Student: The target is bacterial MafB, possibly a single domain of it: MPEKTVVNQPVGLGSTGRTIPNNLNEKLAMEQALSNPAVGRSLDIPMTDSRWPASDGWVKMSQNINGIEIHYLRNTNTGAVDDFKFK

The starting nanobody is: QVQLQESGGGLVQAGGSLRLSCAVSGSVSSLAQYGWYRQAPGKQREFVASIDRGGTPYYRDSVKGRFTISRDNAKNTVYLQMNSLKPEDTAVYYCNARSFSLDEGIIRDTYWGQGTQVTVSS

Here is the predicted structure of the unmutated complex.
Amino acid sequence: MPEKTVVNQPVGLGSTGRTIPNNLNEKLAMEQALSNPAVGRSLDIPMTDSRWPASDGWVKMSQNINGIEIHYLRNTNTGAVDDFKFK
Amino acid sequence: QVQLQESGGGLVQAGGSLRLSCAVSGSVSSLAQYGWYRQAPGKQREFVASIDRGGTPYYRDSVKGRFTISRDNAKNTVYLQMNSLKPEDTAVYYCNARSFSLDEGIIRDTYWGQGTQVTVSS
């Protein structure tokens, strides 16, 4: 029986924000951002967390959905995403 | 739970072709990205190709133009077509999938297959 491994969102240097929605609107906004992360806007903010080096292709991303600001990371070389949070 | 099963590996001469398949089963609706990685003996596992939910492919520079990732949503299967194979492509190839779910916070899961050996002889 495979053991479920829950990988909690890391909080580290350069990573800030809340990951738990406060209400239904925030939950729906985050679900939308998770379903289509490529449509976000890249932010011109330096990557400072060594878990996601800019040299590997990581950039900061933003989506605003119904007034709810969501930030995350996207790797432009591999298409990977990580570190979703509310701002 | 998501399960990944690779197939299609084997021995091939340089310049030849192989098509790898990755059958995906289980709770597939939350999957955001599929990928292929490879690992040669004594080396770190390295990215080969990926395809996102929207169908956009990404490739390691050394395989661009030779490898093609694709997916068949009806069969829940991801493919890696490998052409113009070189001895340097010899490795165990792993399929992976990444999912995100919203529970008490955001939960990221990464699933790996068992791997399939690809050997390219000169």

Where do they meet?

Tutor: With both chains numbered sequentially, not by an antibody scheme, the binder's CDR1, CDR2 and framework meet the target loop around Thr78. CDR3 covers the target's hydrophobic Met30, Leu34, Val81 and Phe84, and reaches its Asp82. All structures and binding effects here are computed rather than measured.

Student: Binder Tyr58 in CDR2 hydrogen-bonds to target Arg74 and rests against Asn77, Thr78 and Gly79. What does Tyr58Phe do?

Tutor: Predicted affinity is about the same, so tyrosine stays. Phenylalanine loses the hydrogen bond but keeps the loop contacts and adds target Thr76, suggesting that the ring matters more than the hydroxyl.

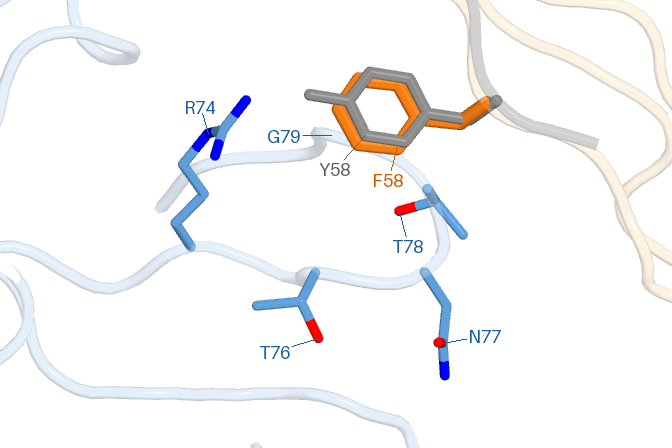
Tyr58Phe beside target Arg74 and Thr76 to Gly79, with the old side chain gray, the new orange and target residues blue. Dashes in these pictures mark polar contacts in a single prediction; the text follows the consensus of the predictions, so the two can differ.

Student: In CDR3, Phe100 lies against target Leu34, Val81 and Phe84. What about Phe100Gly?

Tutor: The modelled interaction gets far weaker, and no reliable pose emerges. Removing the ring probably leaves that hydrophobic patch uncovered and loosens CDR3.

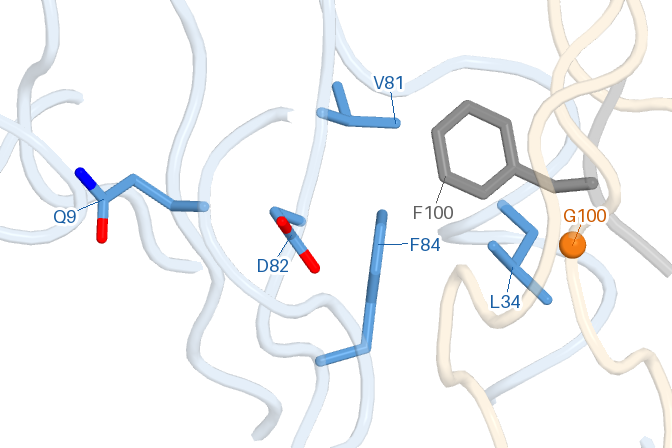
Phe100Gly with target Leu34, Val81 and Phe84.

Student: Gly54 in CDR2 has no lasting target contact. And Gly54Ser?

Tutor: Predicted affinity is higher, making this the best design so far. Serine makes no steady contact either, but binder Leu31 now touches target Ser35, while binder Arg98 touches Ala80 and forms a salt bridge with Asp82. Serine may act indirectly by restricting the loop.

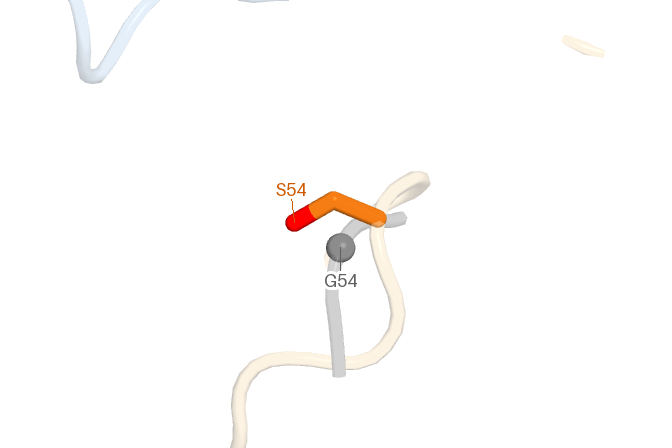
Gly54Ser, with no target residue near enough to draw.

Student: Tyr111 in CDR3 also lacks a steady contact. How does Tyr111Phe fare?

Tutor: The modelled interaction is essentially unchanged, so the change is dropped. Neither ring holds on to the target in this design.

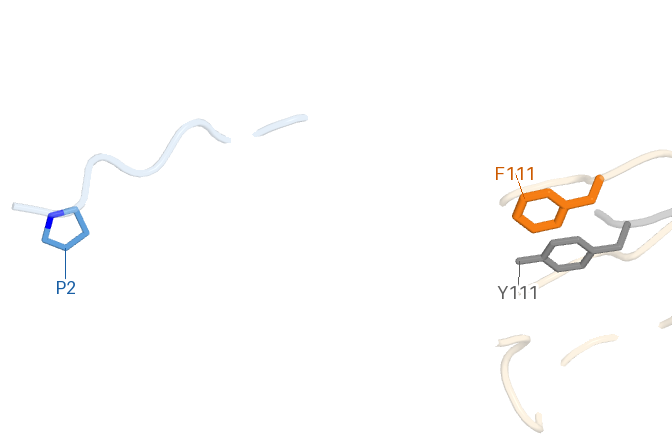
Tyr111Phe near target Pro2.

Student: Ile106 in CDR3 touches target Met30 and Phe84. What comes of Ile106Met?

Tutor: It is a poorer predicted binder. Methionine keeps both partners and adds target Thr19 and Leu34, while binder Leu31 and Leu102 lose Leu34. The flexible chain may disturb its neighbours, though the mixed contacts give no clear explanation.

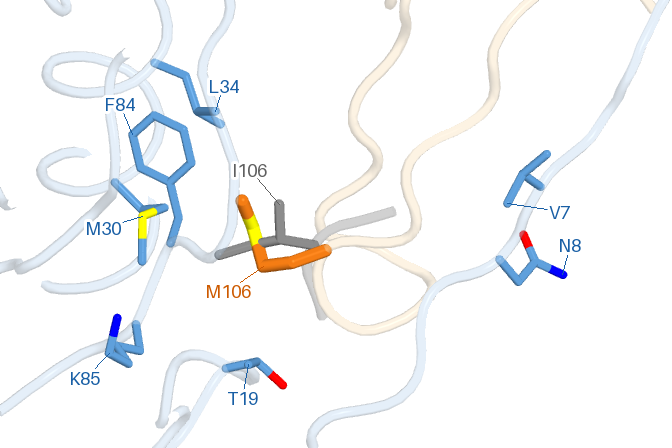
Ile106Met among target Thr19, Met30, Leu34 and Phe84.

Student: In CDR3, Arg98 engages target Ala80, Asp82 and the Val81 backbone, while Gly105 grazes Thr19 and Ile20. What about Arg98Leu with Gly105Leu?

Tutor: The modelled interface deteriorates sharply. Leu98 holds no contact, Leu105 meets target Pro10, and binder Phe100 loses Phe84. Losing arginine's salt bridge and hydrogen bond is a plausible cause, but either change could be responsible.

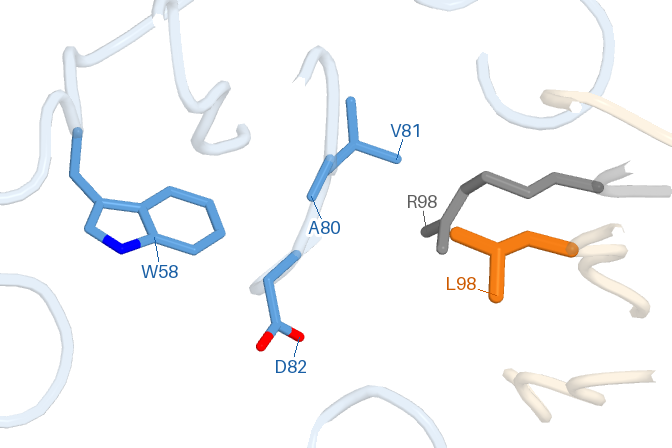
Arg98Leu with target Ala80, Val81 and Asp82.

Student: Suppose Gly105Val comes with Ile106Tyr, replacing the glycine by target Thr19 and the isoleucine on Met30 and Phe84?

Tutor: Predicted affinity is much lower, with no dependable pose. Two bulkier neighbours may crowd the site or distort the loop; their effects cannot be separated.

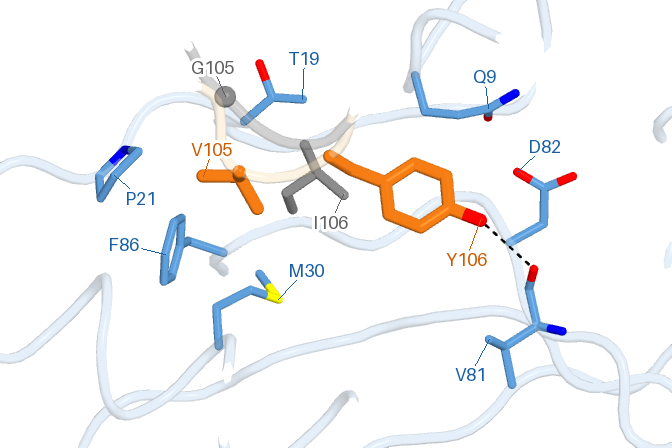
Gly105Val and Ile106Tyr near target Thr19, Pro21 and Met30.

Student: Arg108 in CDR3 forms a salt bridge with target Asp82. What happens with Arg108Ser?

Tutor: The modelled interaction gets weaker. Serine finds no steady partner, and binder Leu31 and Arg53 lose target Ser35. The missing charge pair is the likely cost.

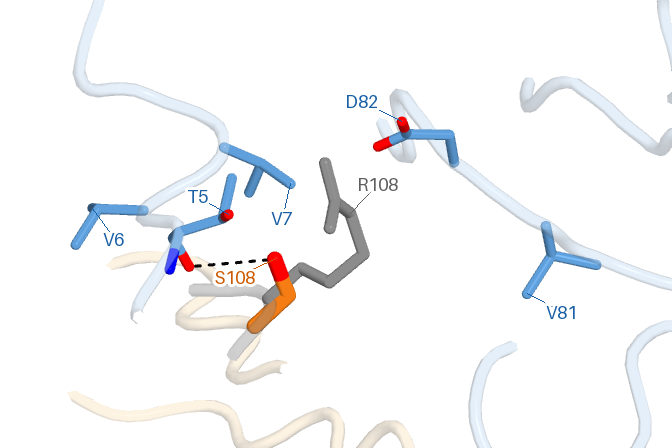
Arg108Ser with target Thr5, Val6 and Asp82.

Student: Neither Asp109 nor Thr110 in CDR3 has a steady contact. What about Asp109Gln with Thr110Asn?

Tutor: Predicted affinity hardly moves, and neither is kept. Gln109 only brushes target Val7, and Asn110 skims Val6 and Asn8, probably too lightly to matter.

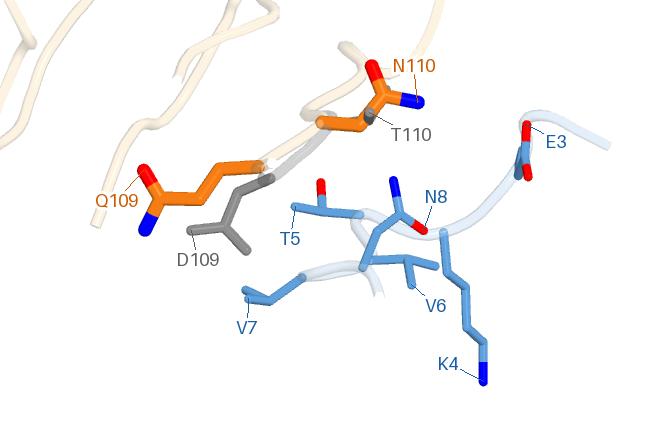
Asp109Gln and Thr110Asn along target Glu3 to Asn8.

Student: Binder Tyr58 holds target Arg74 and the Thr78 loop, whereas Glu104 in CDR3 has no regular partner. And Tyr58Lys with Glu104Ser?

Tutor: That gives a far poorer predicted binder, with no trustworthy pose. Lysine removes the ring and could put positive charge near Arg74, a plausible problem, although Glu104Ser may contribute.

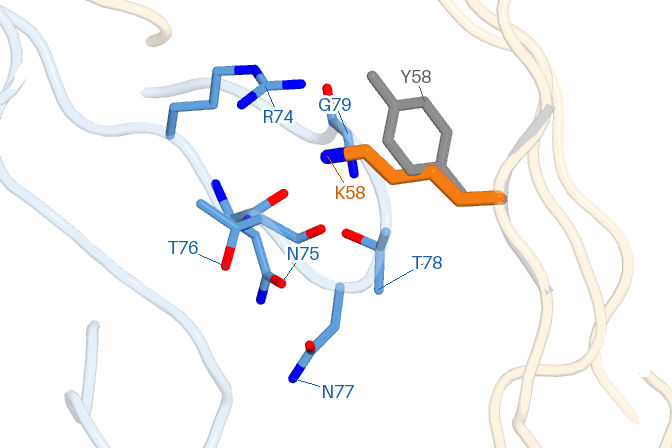
Tyr58Lys laid onto the earlier pose, beside target Arg74 to Gly79.

Student: Arg53 in CDR2 leans on target Ser35. What does reversing its charge with Arg53Glu do?

Tutor: The modelled interface improves, and this becomes the best design so far. The pose shifts: Glu53 meets target Pro37, and binder Gln33 gains a hydrogen bond to the Val81 backbone. No new salt bridge appears, so the benefit may come from repositioning.

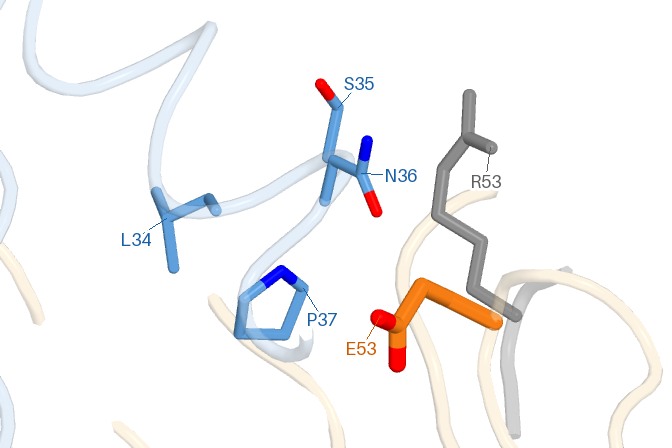
Arg53Glu near target Ser35 and Pro37, with the old binder laid onto the new pose.

Student: Binder Glu104 now grazes target Ile20, and Asp109 still lacks a partner. What about Glu104Leu with Asp109Thr?

Tutor: Predicted affinity stays level, so both are dropped. In a shifted pose, Leu104 still grazes Ile20, Thr109 touches target Val6, and binder Thr110 pairs backbones with Thr5. Added contacts need not bring a gain.

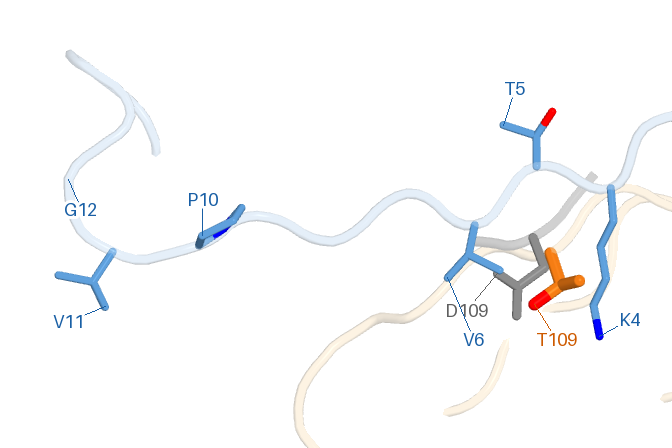
Asp109Thr near target Lys4, Thr5 and Val6.

Student: In CDR1, Ala32 has no steady contact, while Gln33 touches target Ala80 and hydrogen-bonds to the Gly79 and Val81 backbones. How do Ala32Ile and Gln33Leu fare together?

Tutor: The modelled interaction gets stronger, and both join the best design so far. The pose shifts, setting Ile32 against target Ser35 and Pro37, and Leu33 against Gly79 and Ala80. Binder Glu53 gains Asn36 and Ala38. Nonpolar packing may outweigh glutamine's lost hydrogen bonds, but neither change earns the credit alone.

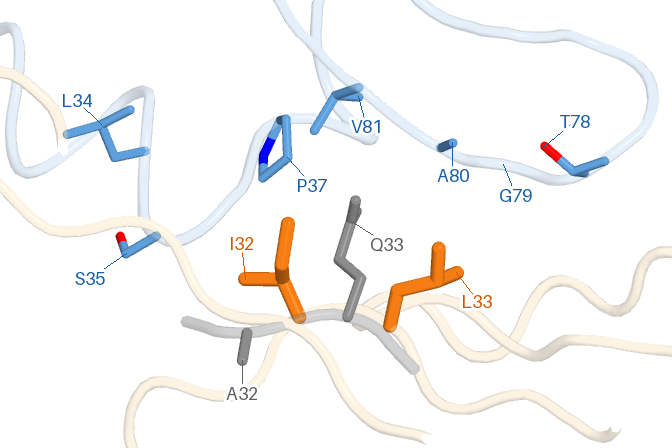
Ala32Ile and Gln33Leu with target Ser35, Pro37, Gly79 and Ala80.

Student: Binder Glu53 now contacts target Asn36, Pro37 and Ala38, hydrogen-bonding to the Ala38 backbone. What about Glu53Leu?

Tutor: Predicted affinity is far lower. Leucine merely brushes target Ser35. Its side chain cannot accept a hydrogen bond, which probably costs an anchor.

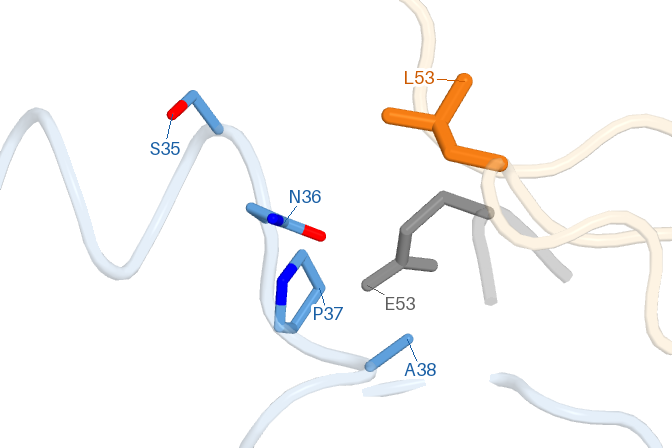
Glu53Leu beside target Ser35 to Ala38.

Student: Binder Leu33 covers target Gly79 and Ala80. And Leu33Gly?

Tutor: The modelled interface deteriorates greatly, leaving the pose uncertain. Those small target residues seem to need a side chain that reaches them, as leucine and glutamine do.

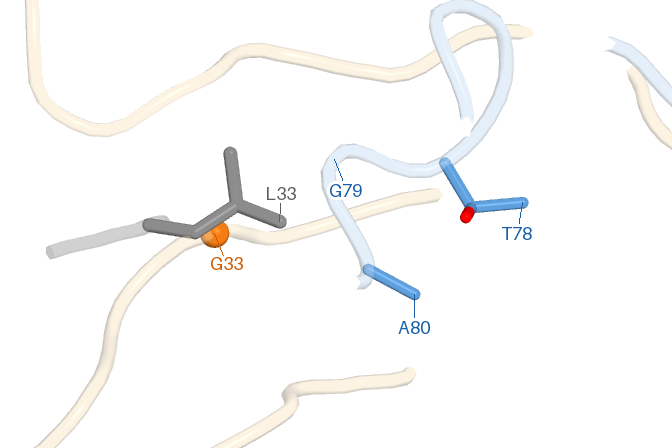
Leu33Gly with target Thr78, Gly79 and Ala80.

Student: What if Leu33Ile accompanies Glu53Arg, altering those same contacts with target Gly79, Ala80 and Asn36 to Ala38?

Tutor: The result is a much poorer predicted binder. Ile33 retains only Gly79. Arg53 touches Asn36 and hydrogen-bonds to the Ser35 backbone, but loses Pro37 and Ala38. This fits the earlier preference for glutamate, though isoleucine's branching may also hurt.

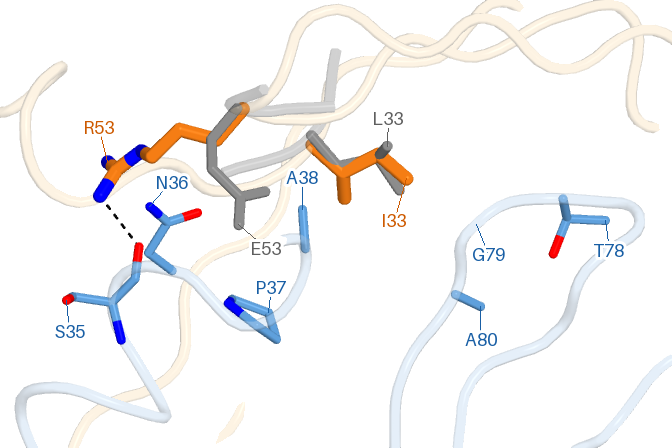
Leu33Ile and Glu53Arg with target Ser35 to Ala38, Gly79 and Ala80.

Student: Leu102 in CDR3 sits against target Pro21, Lys27, Met30 and Glu31. What does Leu102Phe do?

Tutor: Predicted affinity is lower, so leucine stays. Phenylalanine keeps those partners and adds Leu34, so the contacts don't explain the loss; the rigid ring may fit less comfortably.

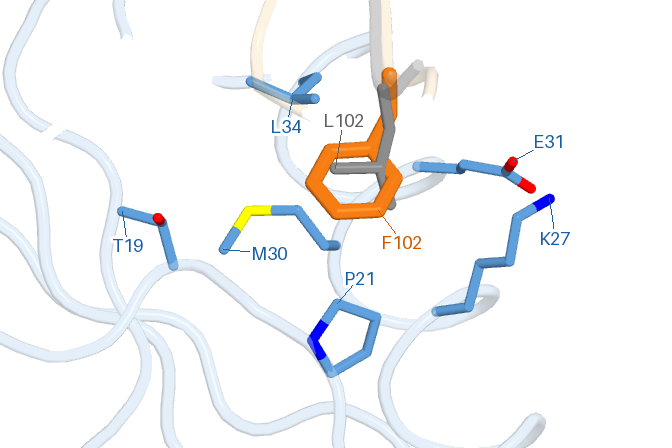
Leu102Phe among target Pro21, Lys27, Met30, Glu31 and Leu34.

Student: Which design is best overall?

Tutor: The one carrying Ala32Ile, Gln33Leu, Arg53Glu and Gly54Ser, a far better predicted binder than the start: QVQLQESGGGLVQAGGSLRLSCAVSGSVSSLILYGWYRQAPGKQREFVASIDESGTPYYRDSVKGRFTISRDNAKNTVYLQMNSLKPEDTAVYYCNARSFSLDEGIIRDTYWGQGTQVTVSS

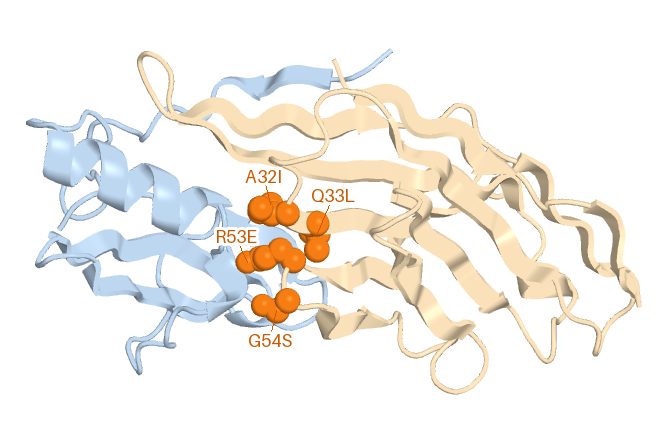
The final complex, with the target pale blue, the binder pale orange and changed side chains as orange spheres.

Student: So what does this target want from a binder?

Tutor: The predictions favor hydrophobic cover around target Met30, Leu34 and Phe84, supplied by binder Phe100, Leu102 and Ile106, with positive Arg108 facing target Asp82. In the final model, CDR3 also pairs backbones with target Glu3, Thr5 and Val7.

Around target Thr78, they favor an aromatic ring at binder position 58 and leucine at 33, alongside the untested Phe47 and Ser50. Target Ser35 to Ala38 suits binder Ile32, tried only together with Leu33, and the hydrogen-bond acceptor Glu53. Binder Ser54 appears to help indirectly.

They disfavor glycine at binder position 33 or 100, leucine or arginine at 53, serine at 108, phenylalanine at 102 and methionine at 106. Replacing Arg98 and enlarging Gly105 are suspect too, though only from paired trials. Fit seems to matter more than simply touching more of the target.